Researcher: The target is an HTH LytTR-type domain-containing protein from Butyrivibrio: MDSRIFSKQHGGGVALLRQSEIVYLQVDDKYINIYTDTNKYYVRSSLNECMRKLEKNFVRISRNVVVNFDNAVCVQDGEVIVNNGDKLSVSRRRWKEVKMAYMVYLNEK

The starting binder is a nanobody: QLQLVESGGGLVQAGGSMRLSCAASRNSDFSLMGWHRQAPGKQRELVAKIISGYPFYADSVKGRFTISRDNTKNTVYLQMNSLKVEDTAVYYCAAKLEGVVDYYWGQGTQVTVSS

In silico complex, binder last:
């Protein structure tokens, strides 16, 4: 079953997002931006709080970014390229563990 | 102003082939280029997209359609083989800049597959 989270839409509405639609989450001041293929949503929360509700395929790649590996295209050269065309920097400290986590993720699919 | 211009649409018999092209009116570093389609009374749907050389296809077109991109010309192509009547739609070129949520869209080109 595709787990869901609540978020807010531009214009103040509330949206129920399927986790499979989420490409990545990014800290923006006191909000977390939630990117899908074609849209951007937000929630007033912390990244740690969001992570508690997210499935295991969501992996933290830097202090400010969590990526959904289901929507990753490739992991190379210190970056994760995602299926909405964005390139996400992996922190230097996390690079080895993120690269290993992605290899494990690909092997288990 | 940046524009995406489609070409190559038209009328084709079922089982036939057609190639669509889409060119950007100026040089831009699009991180994603692709094709969507909209049949009458239906929502616009992804057909294919290409990101850093990696192609992605809707299930309904896998094995029949091939997307490719010429990075030197900011041009994306869609080769459509084994066409079916249900492929009839307006096909829209789509492109996206890195970090930008909104897509650029072409004006669309009609593809009509007759039985």

Numbering each chain sequentially, without an antibody scheme, how does it sit?

Modeller: All structures and binding outcomes here are computed predictions, with nothing measured. The nanobody gathers around target residues N83 to K87. CDR1's S31 and CDR2's K49 hydrogen-bond to that stretch's backbone, while CDR3's K96 pairs with target D86. On one flank, binder Y54 and F56 cover target V73; on the other, binder V101 and Y103 reach target Y35 and the D37 to N39 loop.

Researcher: Does S52→Y + Y103→R gain or lose affinity?

Modeller: It gains predicted affinity and becomes the baseline. In CDR2, serine only grazes target I81 and K87, whereas tyrosine's ring rests on both. In CDR3, arginine gives up packing on target T38 but turns a hydrogen bond with D37 into a salt bridge. Either mutation could contribute.

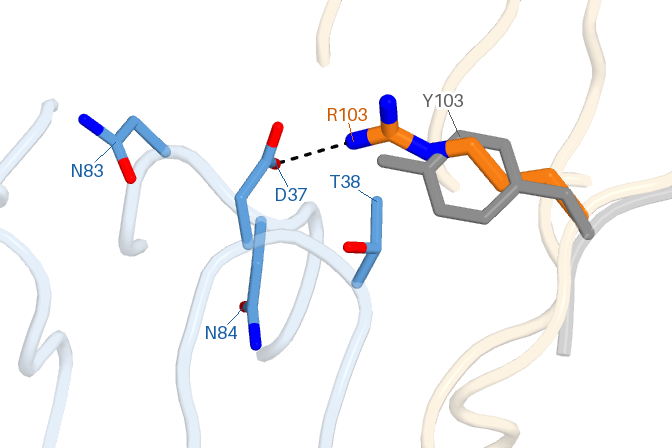
Y103→R near target D37 and T38, with the old side chain gray, the new one orange and target residues blue. Each close-up shows one of several predicted models, with close polar atoms joined by dashes; the description keeps to bonds found in a majority of the models.

Researcher: Before I order E98→D + R103→Y, does it hurt binding?

Modeller: No, it is predicted to be essentially neutral, so the baseline stays. The shorter aspartate in CDR3 loses packing on target D86 and K87 but keeps the hydrogen bond to K87's backbone. Tyrosine recovers its original contacts, perhaps offsetting the lost salt bridge.

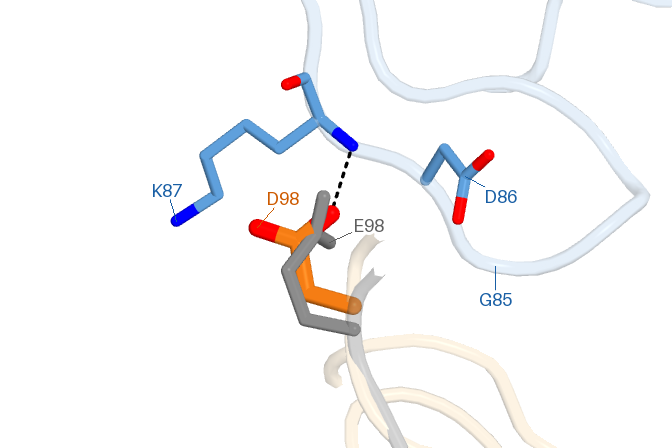
E98→D beside target D86 and K87.

Researcher: Where does Y52→D + R103→Y land relative to the baseline?

Modeller: Below it, in the prediction. Aspartate touches target I81 but loses K87, and tyrosine again replaces the salt bridge to target D37. Since the previous mutant tolerates that reversion, the likelier cost is swapping a broad ring for a small charged group beside hydrophobic isoleucine.

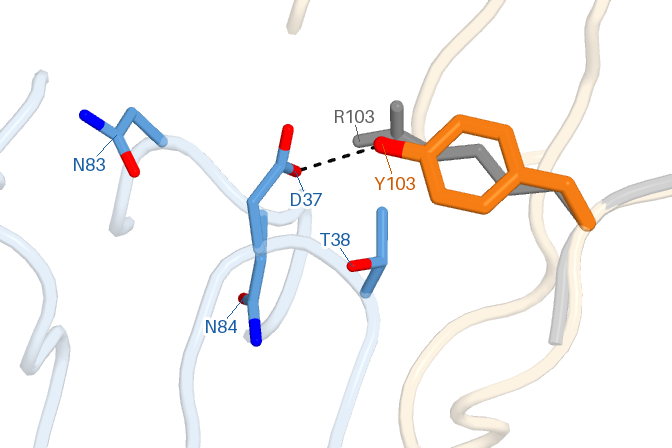
R103→Y beside target D37 and T38.

Researcher: Evaluate the effect of Y52→S + E98→L on affinity.

Modeller: Predicted affinity decreases. Serine merely brushes target I81. Leucine keeps glutamate's packing and removes a negative charge near target D86, which looks attractive, but its side chain cannot hydrogen-bond to target K87's backbone. Both losses may matter.

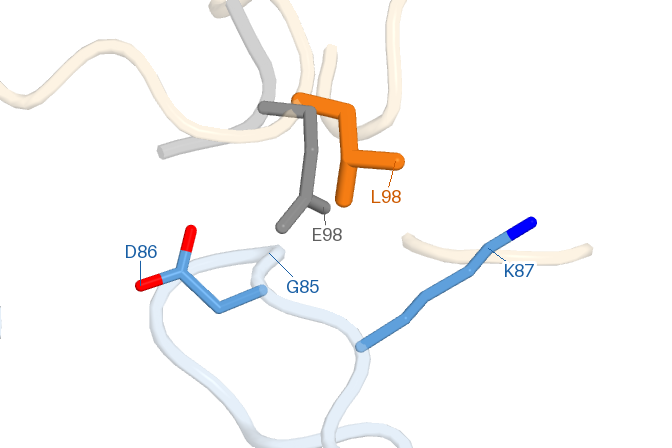
E98→L beside target D86 and K87.

Researcher: Does K49→F + Y54→Q favour binding or disfavour it?

Modeller: It strongly disfavours modelled binding, and the mutant has no reliable placement. In the baseline, K49 hydrogen-bonds to target N83's backbone and Y54 lies against target V73 and C74. Phenylalanine cannot donate that bond, and glutamine offers less hydrophobic surface, so either CDR2 mutation may be responsible.

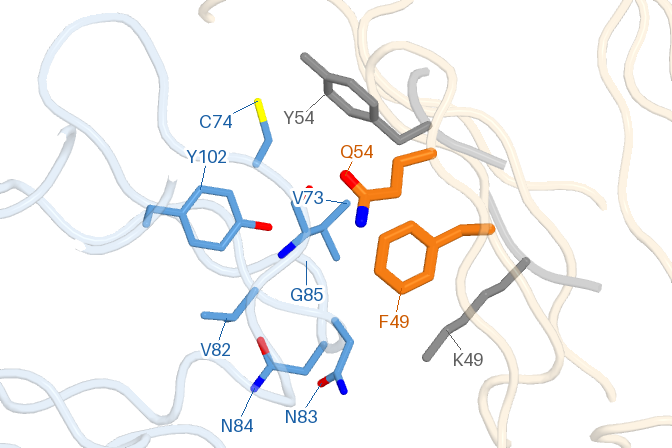
K49→F + Y54→Q with target V73, C74 and N83.

Researcher: Would Y52→F + Y54→L count as affinity-maturing?

Modeller: No, predicted affinity stays flat, and neither mutation is kept. Phenylalanine still covers target I81 and K87, suggesting that the hydroxyl at binder position 52 is dispensable. Leucine holds target C74 but lets go of V73. Binder E98 also loses both its packing and its like-charge encounter with target D86.

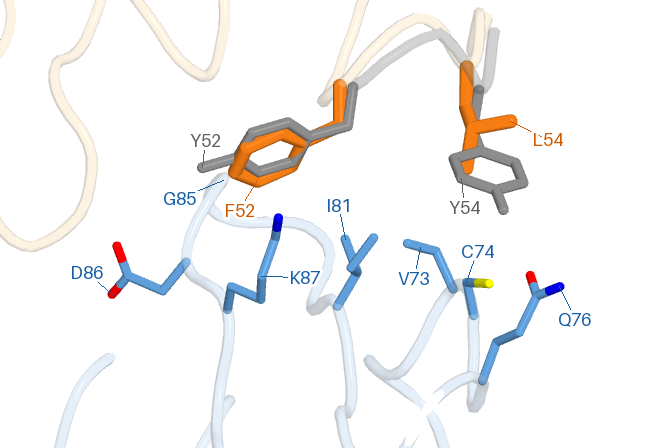
Y52→F + Y54→L with target V73, C74, I81 and K87.

Researcher: Does Y52→N + E98→L lose or gain affinity?

Modeller: It is predicted to lose affinity. Asparagine reaches target I81 but not K87, while leucine again preserves packing without the backbone hydrogen bond. Both mutations take a contact away from target K87, which plausibly explains the decline.

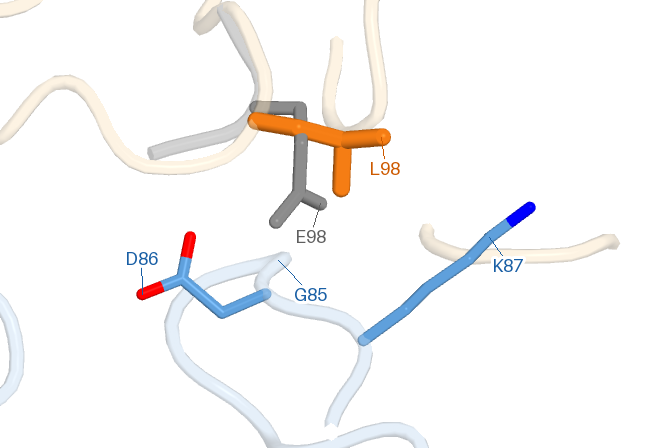
E98→L near target G85, D86 and K87.

Researcher: Would S31→Q + E98→L hurt binding?

Modeller: Yes, predicted binding suffers badly, and no dependable pose emerges. The baseline's small S31 sits against target G85 and bonds to its backbone, where glutamine may be too long. Leucine also removes the group that bonds to target K87, though other mutants carrying it still dock.

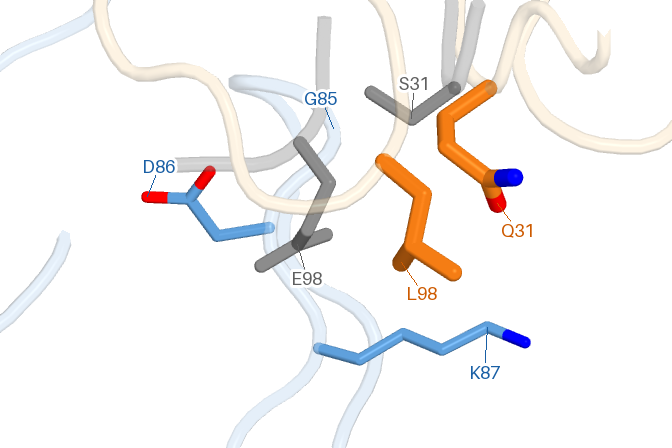
S31→Q + E98→L with target G85, D86 and K87.

Researcher: Where does Y54→N + R103→H land?

Modeller: Below the baseline in predicted binding. Asparagine keeps target V73 but loses C74. Histidine, shorter than arginine and mostly uncharged, leans on target T38 without the D37 salt bridge. Both flanks seem weakened, despite added contact between binder L32 and target N84.

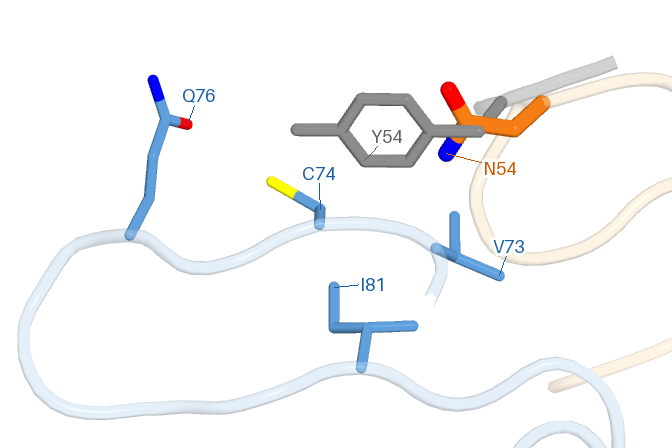
Y54→N beside target V73 and C74.

Researcher: What does L97→F + E98→D do to affinity?

Modeller: Computed affinity increases, making this the baseline. In CDR3, L97 has no steady target contact, and phenylalanine only skims target D86. Aspartate sheds glutamate's packing but retains the bond to target K87's backbone, and binder I51 gains contact with target G85. These contacts don't clearly explain the gain; the pair may subtly reshape the loop.

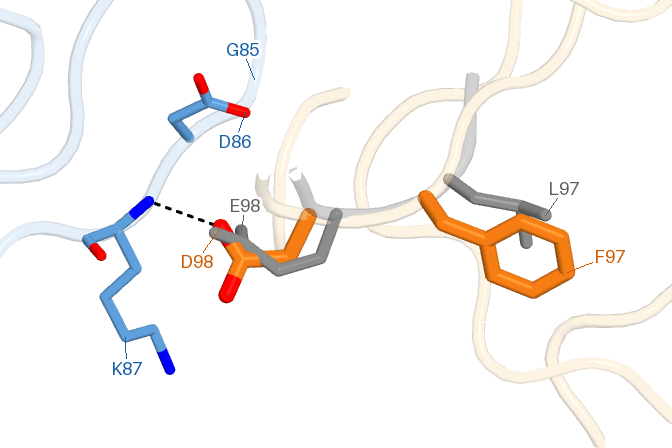
L97→F + E98→D with target G85, D86 and K87.

Researcher: Is binding favoured or disfavoured by S31→G + L32→I?

Modeller: Heavily disfavoured, the prediction says, with no trustworthy pose. Both original CDR1 residues meet target G85, serine by a hydrogen bond and leucine by packing. Glycine removes the hydroxyl and adds flexibility, while isoleucine branches closer to the backbone. Either could spoil a close fit.

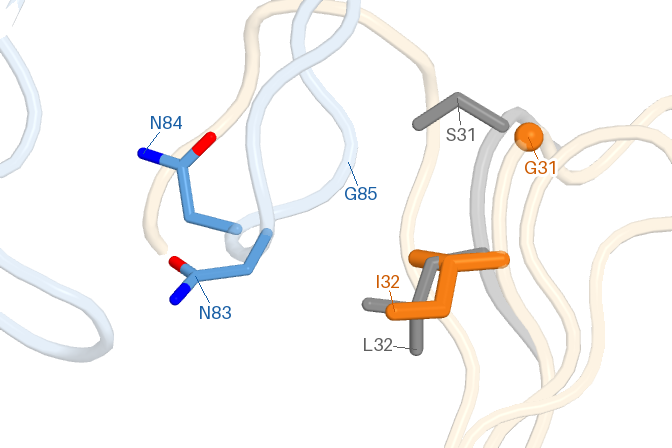
S31→G + L32→I with target N84 and G85.

Researcher: Would Y52→S + D98→I mature affinity?

Modeller: No, it sharply erodes predicted affinity. Serine hardly reaches target I81 and K87, and isoleucine touches K87 without bonding to its backbone. Removing the like charge near target D86, and gaining packing between binder S31 and target G85, apparently cannot compensate.

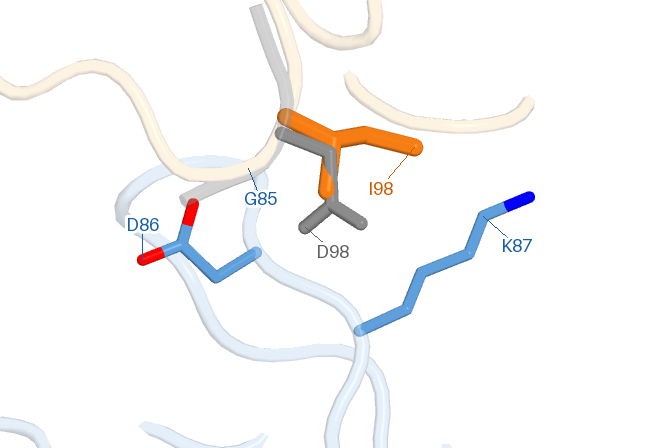
D98→I beside target D86 and K87.

Researcher: Does I51→H + R103→N gain or lose against the baseline?

Modeller: It loses a great deal of predicted affinity, and its placement is uncertain. The baseline's I51 fits against target N83 and G85, where a polar ring may sit poorly. Short, neutral asparagine cannot reproduce arginine's salt bridge to target D37.

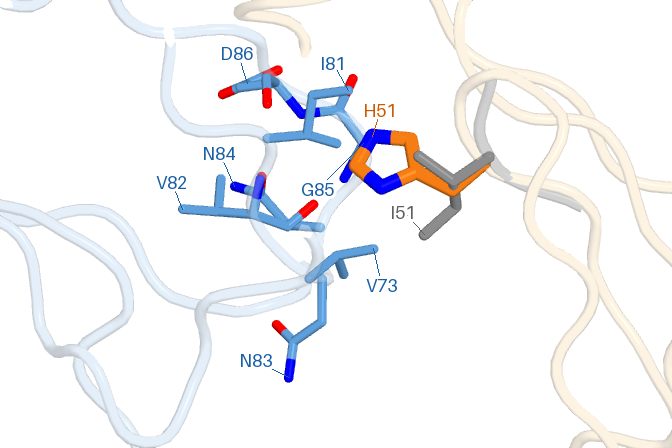
I51→H laid onto the baseline's pose, near target N83 and G85.

Researcher: Before L32→M + Y54→L goes on the order sheet, does it hurt binding?

Modeller: No, it is predicted to help, and both mutations enter the baseline. Where L32 touches only target G85, flexible methionine also reaches N84. L54 keeps target C74 and releases V73, and binder D98 gains packing on target D86. Y54→L appears in an earlier neutral pair, which hints at methionine, but no mutant isolates it.

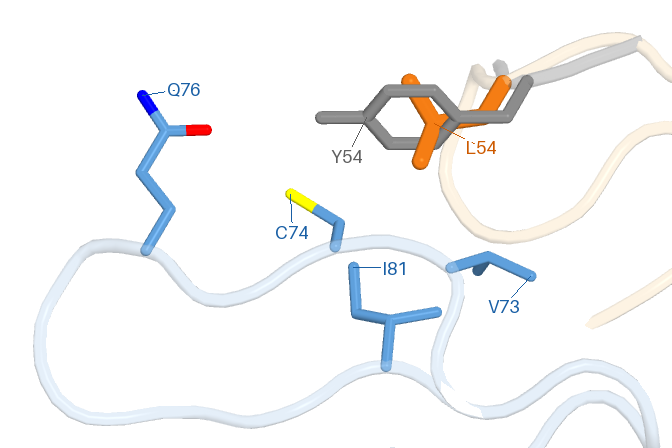
Y54→L beside target V73 and C74.

Researcher: Where does K96→Y + V101→N stand against that baseline?

Modeller: Far below it in predicted binding, without a credible docked arrangement. Tyrosine cannot supply lysine's positive charge to target D86, and polar asparagine may suit valine's place against target Y35 and N39 poorly. The two CDR3 effects cannot be separated.

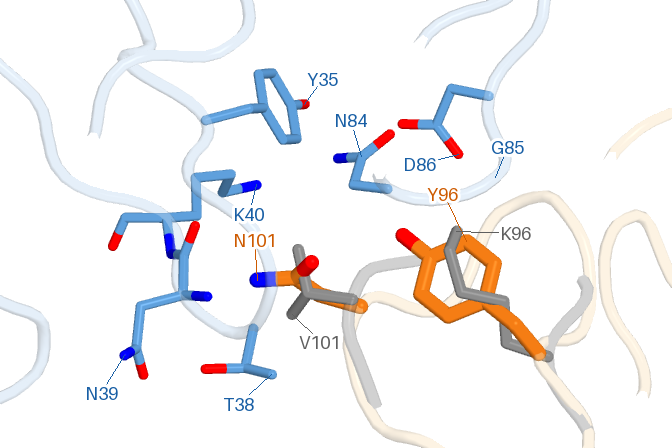
K96→Y + V101→N laid onto the baseline's pose, near target Y35, N39 and D86.

Researcher: Evaluate S31→G + G99→Y for affinity.

Modeller: Expected affinity decreases steeply, and the pose is unresolved. Binder S31 normally bonds to target G85's backbone, while binder G99 uses its own backbone to bond to target D86. Losing the hydroxyl may loosen CDR1, and a bulky tyrosine may distort CDR3.

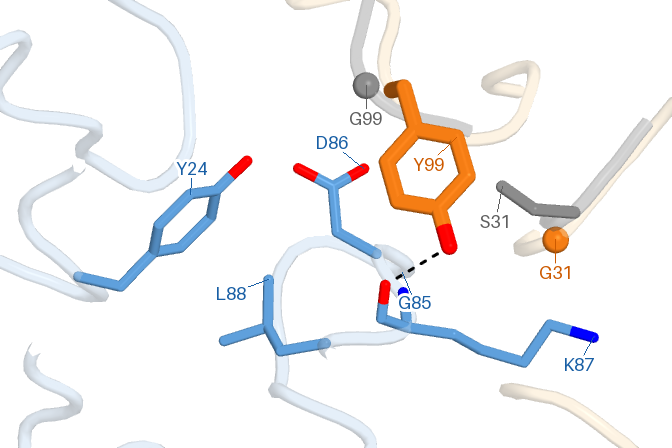
S31→G + G99→Y with target Y24, G85 and D86.

Researcher: Does K96→Q + G99→R favour binding or disfavour it?

Modeller: It greatly disfavours predicted binding, leaving no reliable contacts to read. Both original residues hold target D86. Glutamine cannot form the salt bridge, and arginine seems unable to replace that charge from glycine's position, perhaps because the loop needs glycine's small size or flexibility.

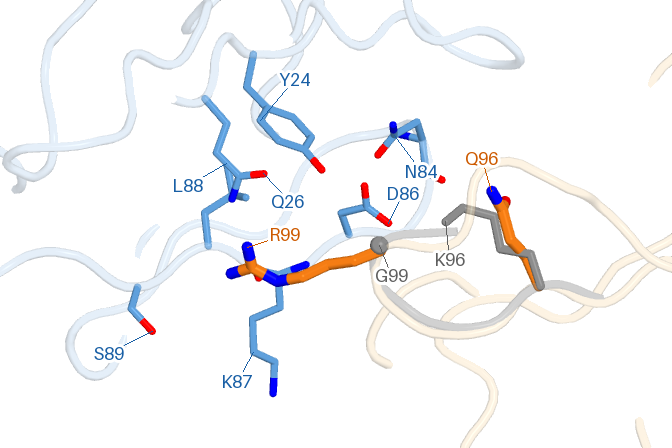
K96→Q + G99→R laid onto the baseline's pose, near target Y24, D86 and K87.

Researcher: Which design is best overall?

Modeller: The one carrying L32→M + S52→Y + Y54→L + L97→F + E98→D + Y103→R. It is predicted to bind far better than the start, with a confidently modelled interface: QLQLVESGGGLVQAGGSMRLSCAASRNSDFSMMGWHRQAPGKQRELVAKIIYGLPFYADSVKGRFTISRDNTKNTVYLQMNSLKVEDTAVYYCAAKFDGVVDRYWGQGTQVTVSS

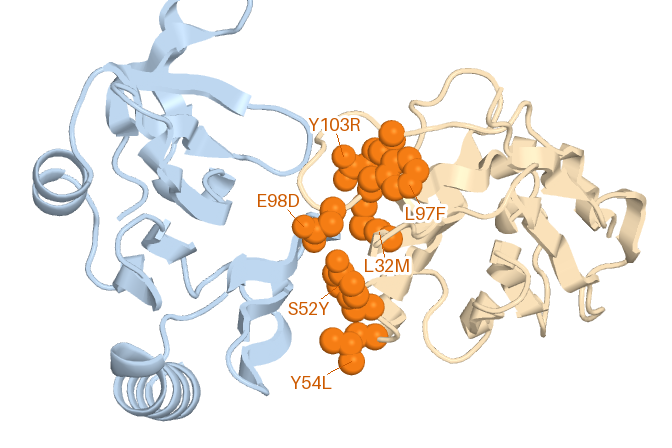
The final complex, with the target pale blue, the binder pale orange and side chains that differ from the start as orange spheres.

Researcher: What does this target want from a binder?

Modeller: The predictions favour a close, hydrogen-bonded fit along target N83 to K87. Binder S31, K49 and an acidic residue at 98 bond to its backbone, binder K96 and G99 hold target D86, and binder M32 and I51 pack alongside. They also favour an aromatic ring at binder position 52 over target I81 and K87, and hydrophobic residues at 54 and 56 against target C74 and V73. On the other flank, binder V101 meets target Y35 and N39, and R103 pairs with target D37, though tyrosine seems tolerated there.

Because mutations come in pairs, individual preferences remain inferences. The predictions argue against small polar residues at binder position 52, bulk at 31 or 99, glycine at 31, and removing the lysines at 49 or 96. They also discourage making 98 hydrophobic just to escape a like charge, since that sacrifices a hydrogen bond to the target's backbone.